Scientist: The target is an ESAT-6-like protein from Eubacteriales: MGTYMKVSTQRLEEDKAAIQNELKGISQSVEELSQEMQLLGQTWEGPAWAAFQNQAASDIENMQAIYEKLSAYISHMEYAAREYRTCENQVGNLIDRIRI

The starting nanobody, numbered sequentially along its chain, is: QVQLVESGGGSVQAGGSLRLSCVASGDIDSIKFVGWFRQAPGKEREGVAALDIIIDLTYYADSVKGRFTVSLDNAKNTVYLQMNSLKPEDTALYYCAARNTIRILGILGQDDWYWGQGTQVTVSA

Co-folded model of the target and the binder:
């Protein structure tokens, strides 16, 4: 029980860190795309530009949606880890009272 | 409902430092981002710094990068803005802000923030 719990918590922290790195990358990509669109928009115009703007807007919406889902997943992982840790502490306190 | 109360503003000479504090209360479990905005006389309010609480990622306006640092003390529900190497153009009313929605385009934009009342920072030449 205790050994299994330690490995599970370590895996959760590793997965959380990996997802956080992905979220940082997504945020960076959105900012870079937005900056490129602003620069191109200074000189580019016409139907091809409008189509590119629409595609870029769609890509940003997709990245926003992924960001929201992964952020919710991190929040769920943190909640689960807290509940698990609370349960483990309650068991530990009970064991300590038995040992005196 | 989120209440934000700023403090720590004041007058300082150029090159000086100040630390602003903002205590958050109310339904703070829903907050996703915290940040700081400022408004100089005759100018629009502009984003200065933001912190994504979930992933601990900070964002800064180009004008303050390297000089300002946003941070959060979870135990005190307090957001800080450490301002170093202050310049006269940093003179403004500084607002604490919180957001309970996720938006990764235009994070320092004005939309969807709860605002504090502001604290004045004045930097003399």

Colleague: All structures and binding outcomes here are computed predictions, and none is an experimental measurement.

Scientist: What does I55M+I104W do to the binder? In CDR2, I55 packs against the target's Q20, L23 and Y67. In CDR3, I104 touches target V30, Q64 and Y67, and its backbone hydrogen-bonds to Q64.

Colleague: Predicted affinity falls, and no reliable pose emerges. Tryptophan may be too bulky for this helical surface, but methionine could also be responsible. The starting design remains the incumbent.

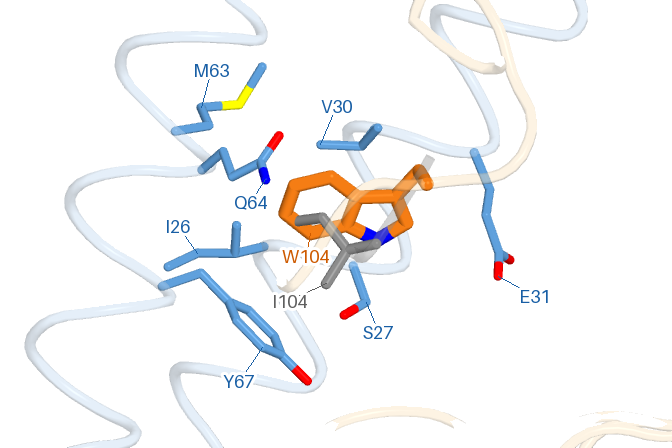
Binder edit I104W is shown near V30, Q64 and Y67, with the old side chain gray, the new one orange and target residues blue. Only one of the repeated predictions is pictured each time, with dashes for its possible hydrogen bonds; the text follows the consensus of the predictions, so the two can differ.

Scientist: And I55S+I104W, which replaces the same two packing isoleucines but puts a small polar residue at 55?

Colleague: This too is predicted to bind more weakly than the incumbent, with an uncertain pose. The shared tryptophan is a suspect, though both pairs also give up I55, so the blame stays unsettled.

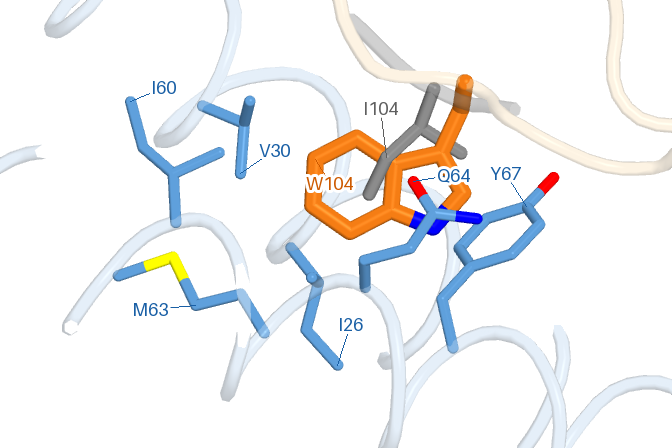
Binder edit I104W is shown with target V30, I60, Q64 and Y67.

Scientist: How about I28T+I102T? Binder I28, in CDR1, has no consistent target contact. I102, in CDR3, rests against target Y67 and E68 and makes a backbone hydrogen bond to Q64.

Colleague: Predicted affinity is essentially unchanged, so the incumbent stays. T28 still makes no lasting contact. T102 touches and hydrogen-bonds to E68 but lacks the Q64 and Y67 contacts. Binder I55 trades its packing on target Q20 and Y67 for S71 and I74, adding a backbone bond to Q20. The gains and losses may simply cancel.

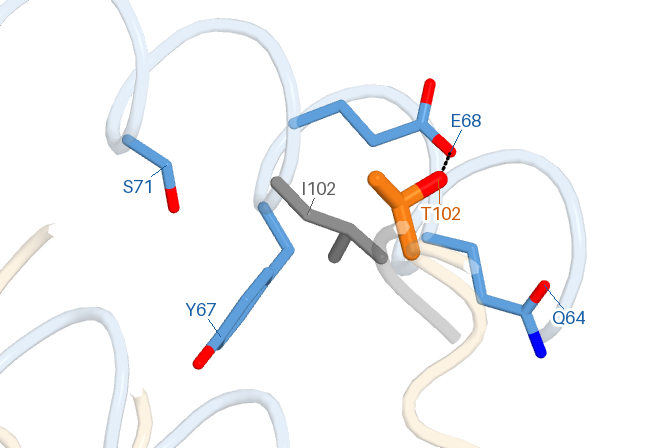
Binder edit I102T is shown with target Q64, Y67, E68 and S71.

Scientist: What of F33W? This CDR1 phenylalanine has no regular contact with the target.

Colleague: The edit is computed to be unfavorable, and the complex cannot be placed with confidence. The contacts don't explain it, though a larger ring might disturb the neighboring loops.

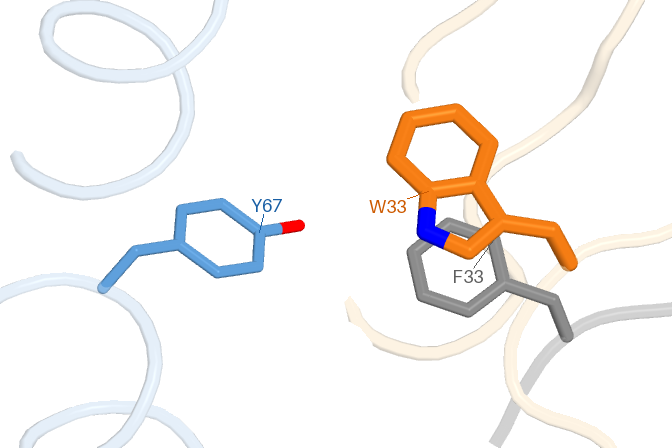
Binder edit F33W is shown beside target Y67.

Scientist: Binder Y59, in CDR2, hydrogen-bonds to target S27. What happens with Y59S?

Colleague: Predicted affinity decreases, with no dependable pose. Serine keeps a hydroxyl but holds it much closer to the backbone, probably out of reach of S27.

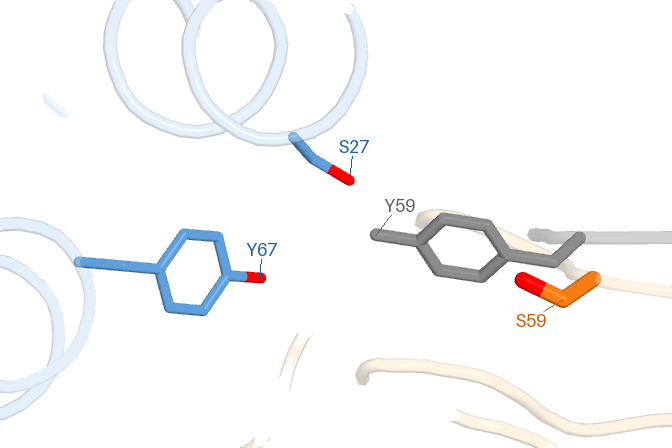
Binder edit Y59S is shown with target S27 and Y67.

Scientist: Then Y59T, swapping that same partner of S27 for a branched residue with a hydroxyl?

Colleague: It is also predicted to bind more weakly than the incumbent, and its placement is uncertain. An extra methyl group apparently cannot stand in for the tyrosine ring.

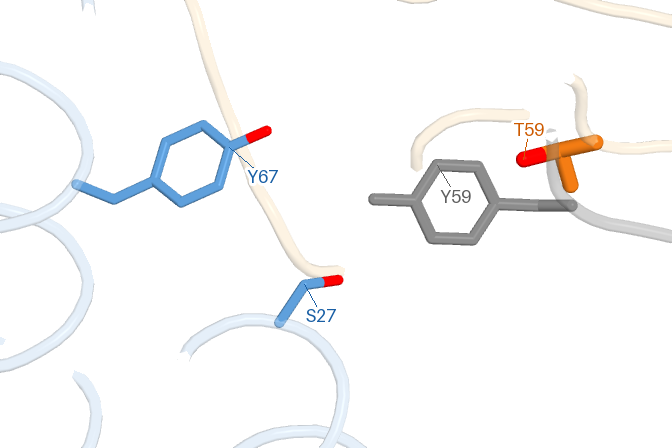
Binder edit Y59T is shown with target S27 and Y67.

Scientist: Y59Q offers a longer polar side chain in place of the tyrosine bonded to S27. How does that fare?

Colleague: Predicted affinity falls, again without a trustworthy pose. Glutamine can hydrogen-bond but is flexible, so tyrosine's rigid shape may matter as much as its polar tip. Y59 stays.

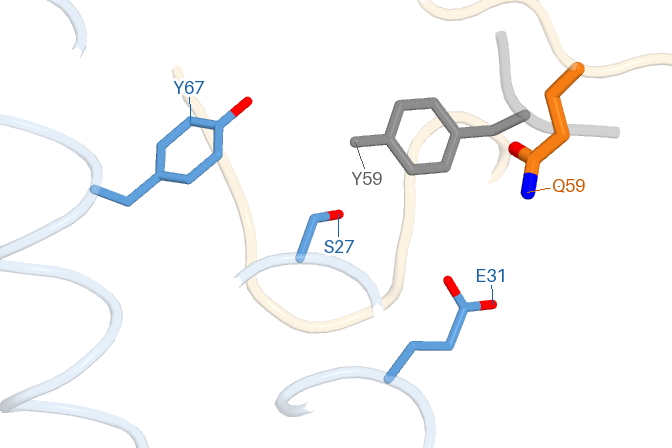
Binder edit Y59Q is shown with target S27, E31 and Y67.

Scientist: What about L57K+I107P? Binder L57, in CDR2, lies against target K24, while I107, in CDR3, has no persistent target contact.

Colleague: Predicted affinity rises, and this design becomes the incumbent. K57 forms a salt bridge with target E31, while P107 makes no stable contact. Elsewhere, binder K32 gains a salt bridge to target E68, I104 picks up S27, and the backbone bond of I102 moves from Q64 to E68. The I55 packing on Q20 and the Y59 bond to S27 drop out. Charge pairing is a plausible reason for the gain, but proline could also stiffen CDR3, and this design cannot separate the two.

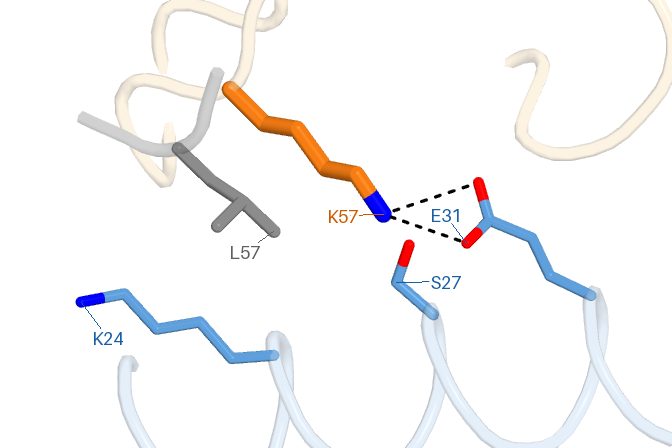
Binder edit L57K is shown with target K24, S27 and E31.

Scientist: On that background, what does I102V do? Binder I102 now touches target Y67 and E68, with its backbone bonded to E68.

Colleague: It is predicted to bind more tightly and takes over as the incumbent. V102 keeps the Y67 packing and regains the backbone bond to Q64, while neighboring binder T101 now touches E68. Losing a carbon may let the loop settle closer. Similarly sized threonine brought no gain in its earlier pairing, so staying nonpolar may matter too.

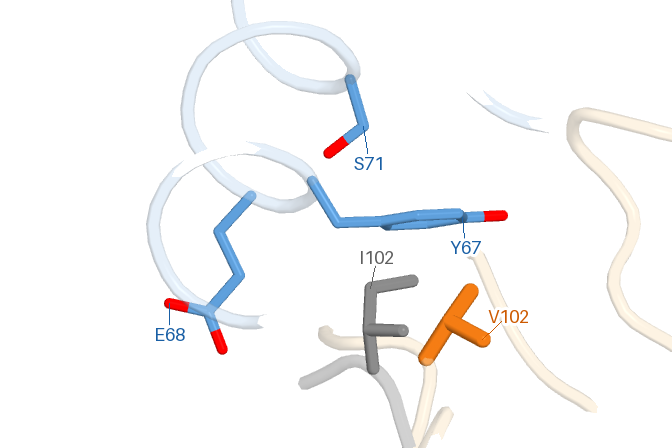
Binder edit I102V is shown with target Y67, E68 and S71.

Scientist: And K57L, restoring the leucine? In the incumbent, K57 has both the salt bridge to target E31 and a hydrogen bond to S27.

Colleague: Predicted affinity falls sharply, and the pose becomes unreliable. Leucine can make neither polar interaction. Since P107 is still present, this isolates the lysine as important in this background, and K57 is kept.

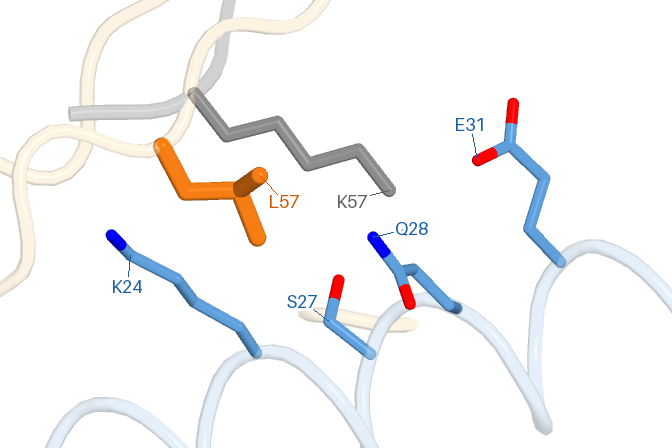
Binder edit K57L is shown with target K24, S27, Q28 and E31.

Scientist: Binder D52, in CDR2, hydrogen-bonds to target Y67. What comes of D52K?

Colleague: It is computed to be strongly unfavorable, with no convincing pose. Aspartate's short carboxylate is well suited to accepting a bond from a tyrosine hydroxyl. Lysine is longer and oppositely charged, and probably cannot reproduce that arrangement.

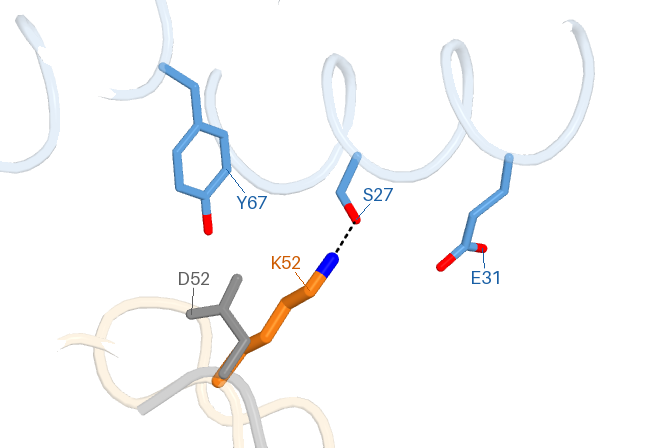
Binder edit D52K is shown with target S27, E31 and Y67.

Scientist: How does D52I+K57Q fare? It changes both the partner of target Y67 and the lysine that meets S27 and E31.

Colleague: Predicted affinity decreases greatly, and the docking is uncertain. Isoleucine's side chain cannot hydrogen-bond, and neutral glutamine cannot form a salt bridge. Either loss might be enough, so neither edit takes the blame alone.

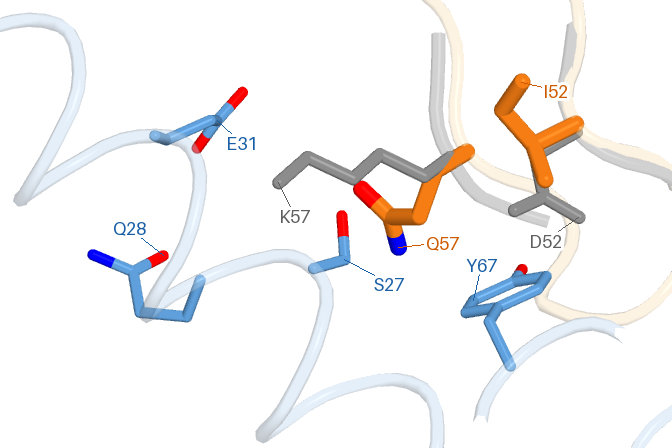
Binder edits K57Q and D52I are laid onto the earlier design's pose, with target S27, Q28, E31 and Y67.

Scientist: What if D52G simply removes the side chain that bonds to Y67?

Colleague: That design is predicted to bind far more weakly than the incumbent and has no reliable pose. Glycine adds no bulk, so crowding alone cannot explain the results at 52. Loss of the carboxylate is the common thread, although glycine may also loosen the loop.

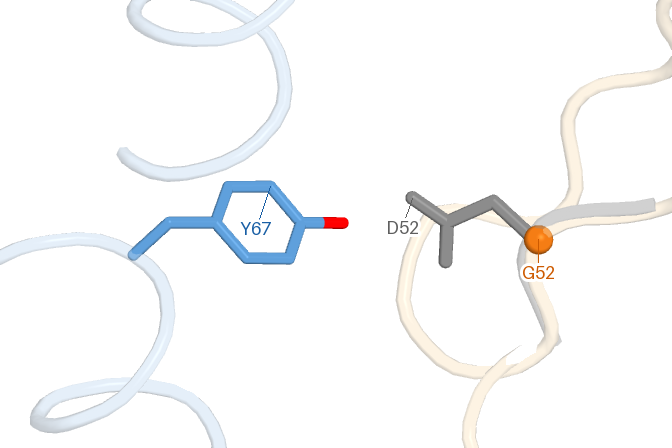
Binder edit D52G is laid onto the earlier design's pose, beside target Y67.

Scientist: What about K32R+Y59N? In the incumbent, K32 in CDR1 lies against target S71, and Y59 once more hydrogen-bonds to S27.

Colleague: The pair is computed to be highly unfavorable, and no pose stands out. Asparagine lacks tyrosine's ring and reach, which fits the earlier losses at 59. Arginine keeps the charge at 32, but its own effect is unknown. Neither edit is carried forward.

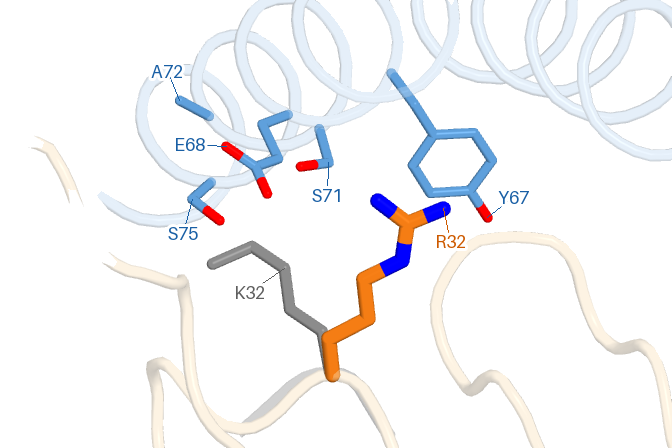
Binder edit K32R is laid onto the earlier design's pose, with target Y67, E68, S71, A72 and S75.

Scientist: And I104L? Binder I104 currently packs against target V30, M63, Q64 and Y67, with its backbone bonded to Q64.

Colleague: Predicted affinity increases, making this the new incumbent. L104 keeps V30, Q64, Y67 and the backbone bond, and touches S27 in place of M63. Binder L105 loses its contact with target V30. Leucine has the same volume as isoleucine but branches farther from the backbone, so the gain probably comes from a better fit between the target's helices.

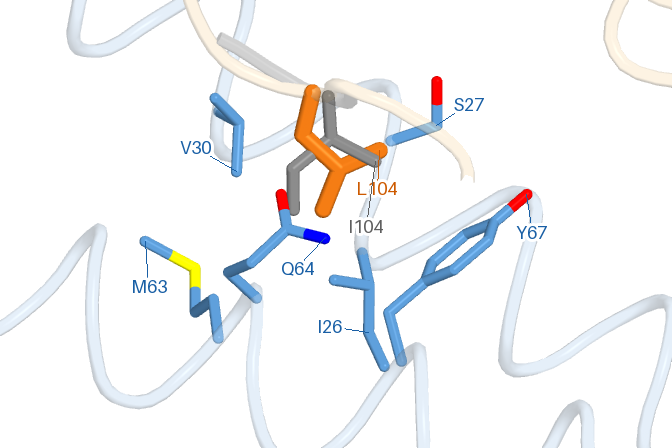
Binder edit I104L is shown with target S27, V30, M63, Q64 and Y67.

Scientist: What does Y59R do, putting a long, positively charged side chain where tyrosine bonds to target S27?

Colleague: Predicted affinity falls steeply, so the incumbent stands. R59 holds no consistent target contact, even with the acidic E31 nearby. Binder L105 gains packing against target V30 and S34, which evidently doesn't compensate. Length and hydrogen-bonding ability seem insufficient without tyrosine's shape.

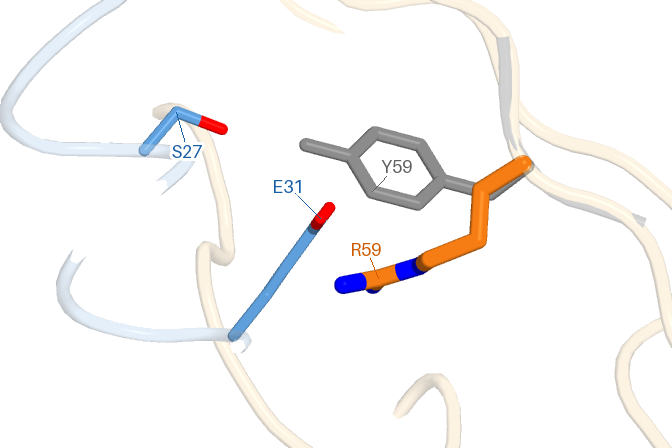
Binder edit Y59R is shown with target S27 and E31.

Scientist: Which design is best overall?

Colleague: The one carrying L57K+I102V+I104L+I107P. It is predicted to bind far more tightly than the start, with moderate confidence in the modelled interface.

Its sequence is: QVQLVESGGGSVQAGGSLRLSCVASGDIDSIKFVGWFRQAPGKEREGVAALDIIIDKTYYADSVKGRFTVSLDNAKNTVYLQMNSLKPEDTALYYCAARNTVRLLGPLGQDDWYWGQGTQVTVSA

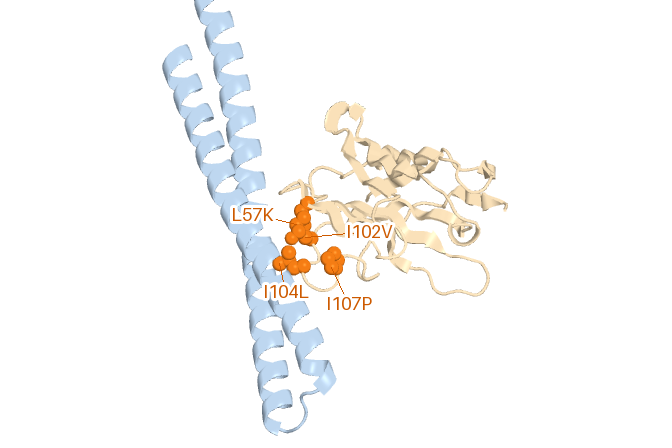
The whole final complex is shown with the target pale blue, the binder pale orange and the side chains that differ from the start as orange spheres.

Scientist: So what does this target want from a binder?

Colleague: The predictions favor specific polar partners in CDR2 alongside compact hydrophobic residues in CDR3. In CDR2, that means aspartate at 52 for target Y67, lysine at 57 for E31 and S27, and tyrosine at 59 for S27. Beside them, binder I54 touches target S71 and makes a backbone bond to Q20, while I55 covers L23 and K24. In CDR1, K32 hydrogen-bonds to target S75.

In CDR3, they favor valine at 102 against target Y67 and leucine at 104 against S27, V30, Q64 and Y67, both with backbone bonds to Q64. Binder T101 and L105 extend the patch to target E68 and I60, respectively. P107 is retained, but its own contribution is unknown.

The predictions argue against replacing binder D52 or Y59, removing the charge at 57, or enlarging F33 to tryptophan. Tryptophan at 104 is also doubtful, though it only appears alongside edits at 55. Where the binder already packs well, they favor small adjustments of shape over added bulk.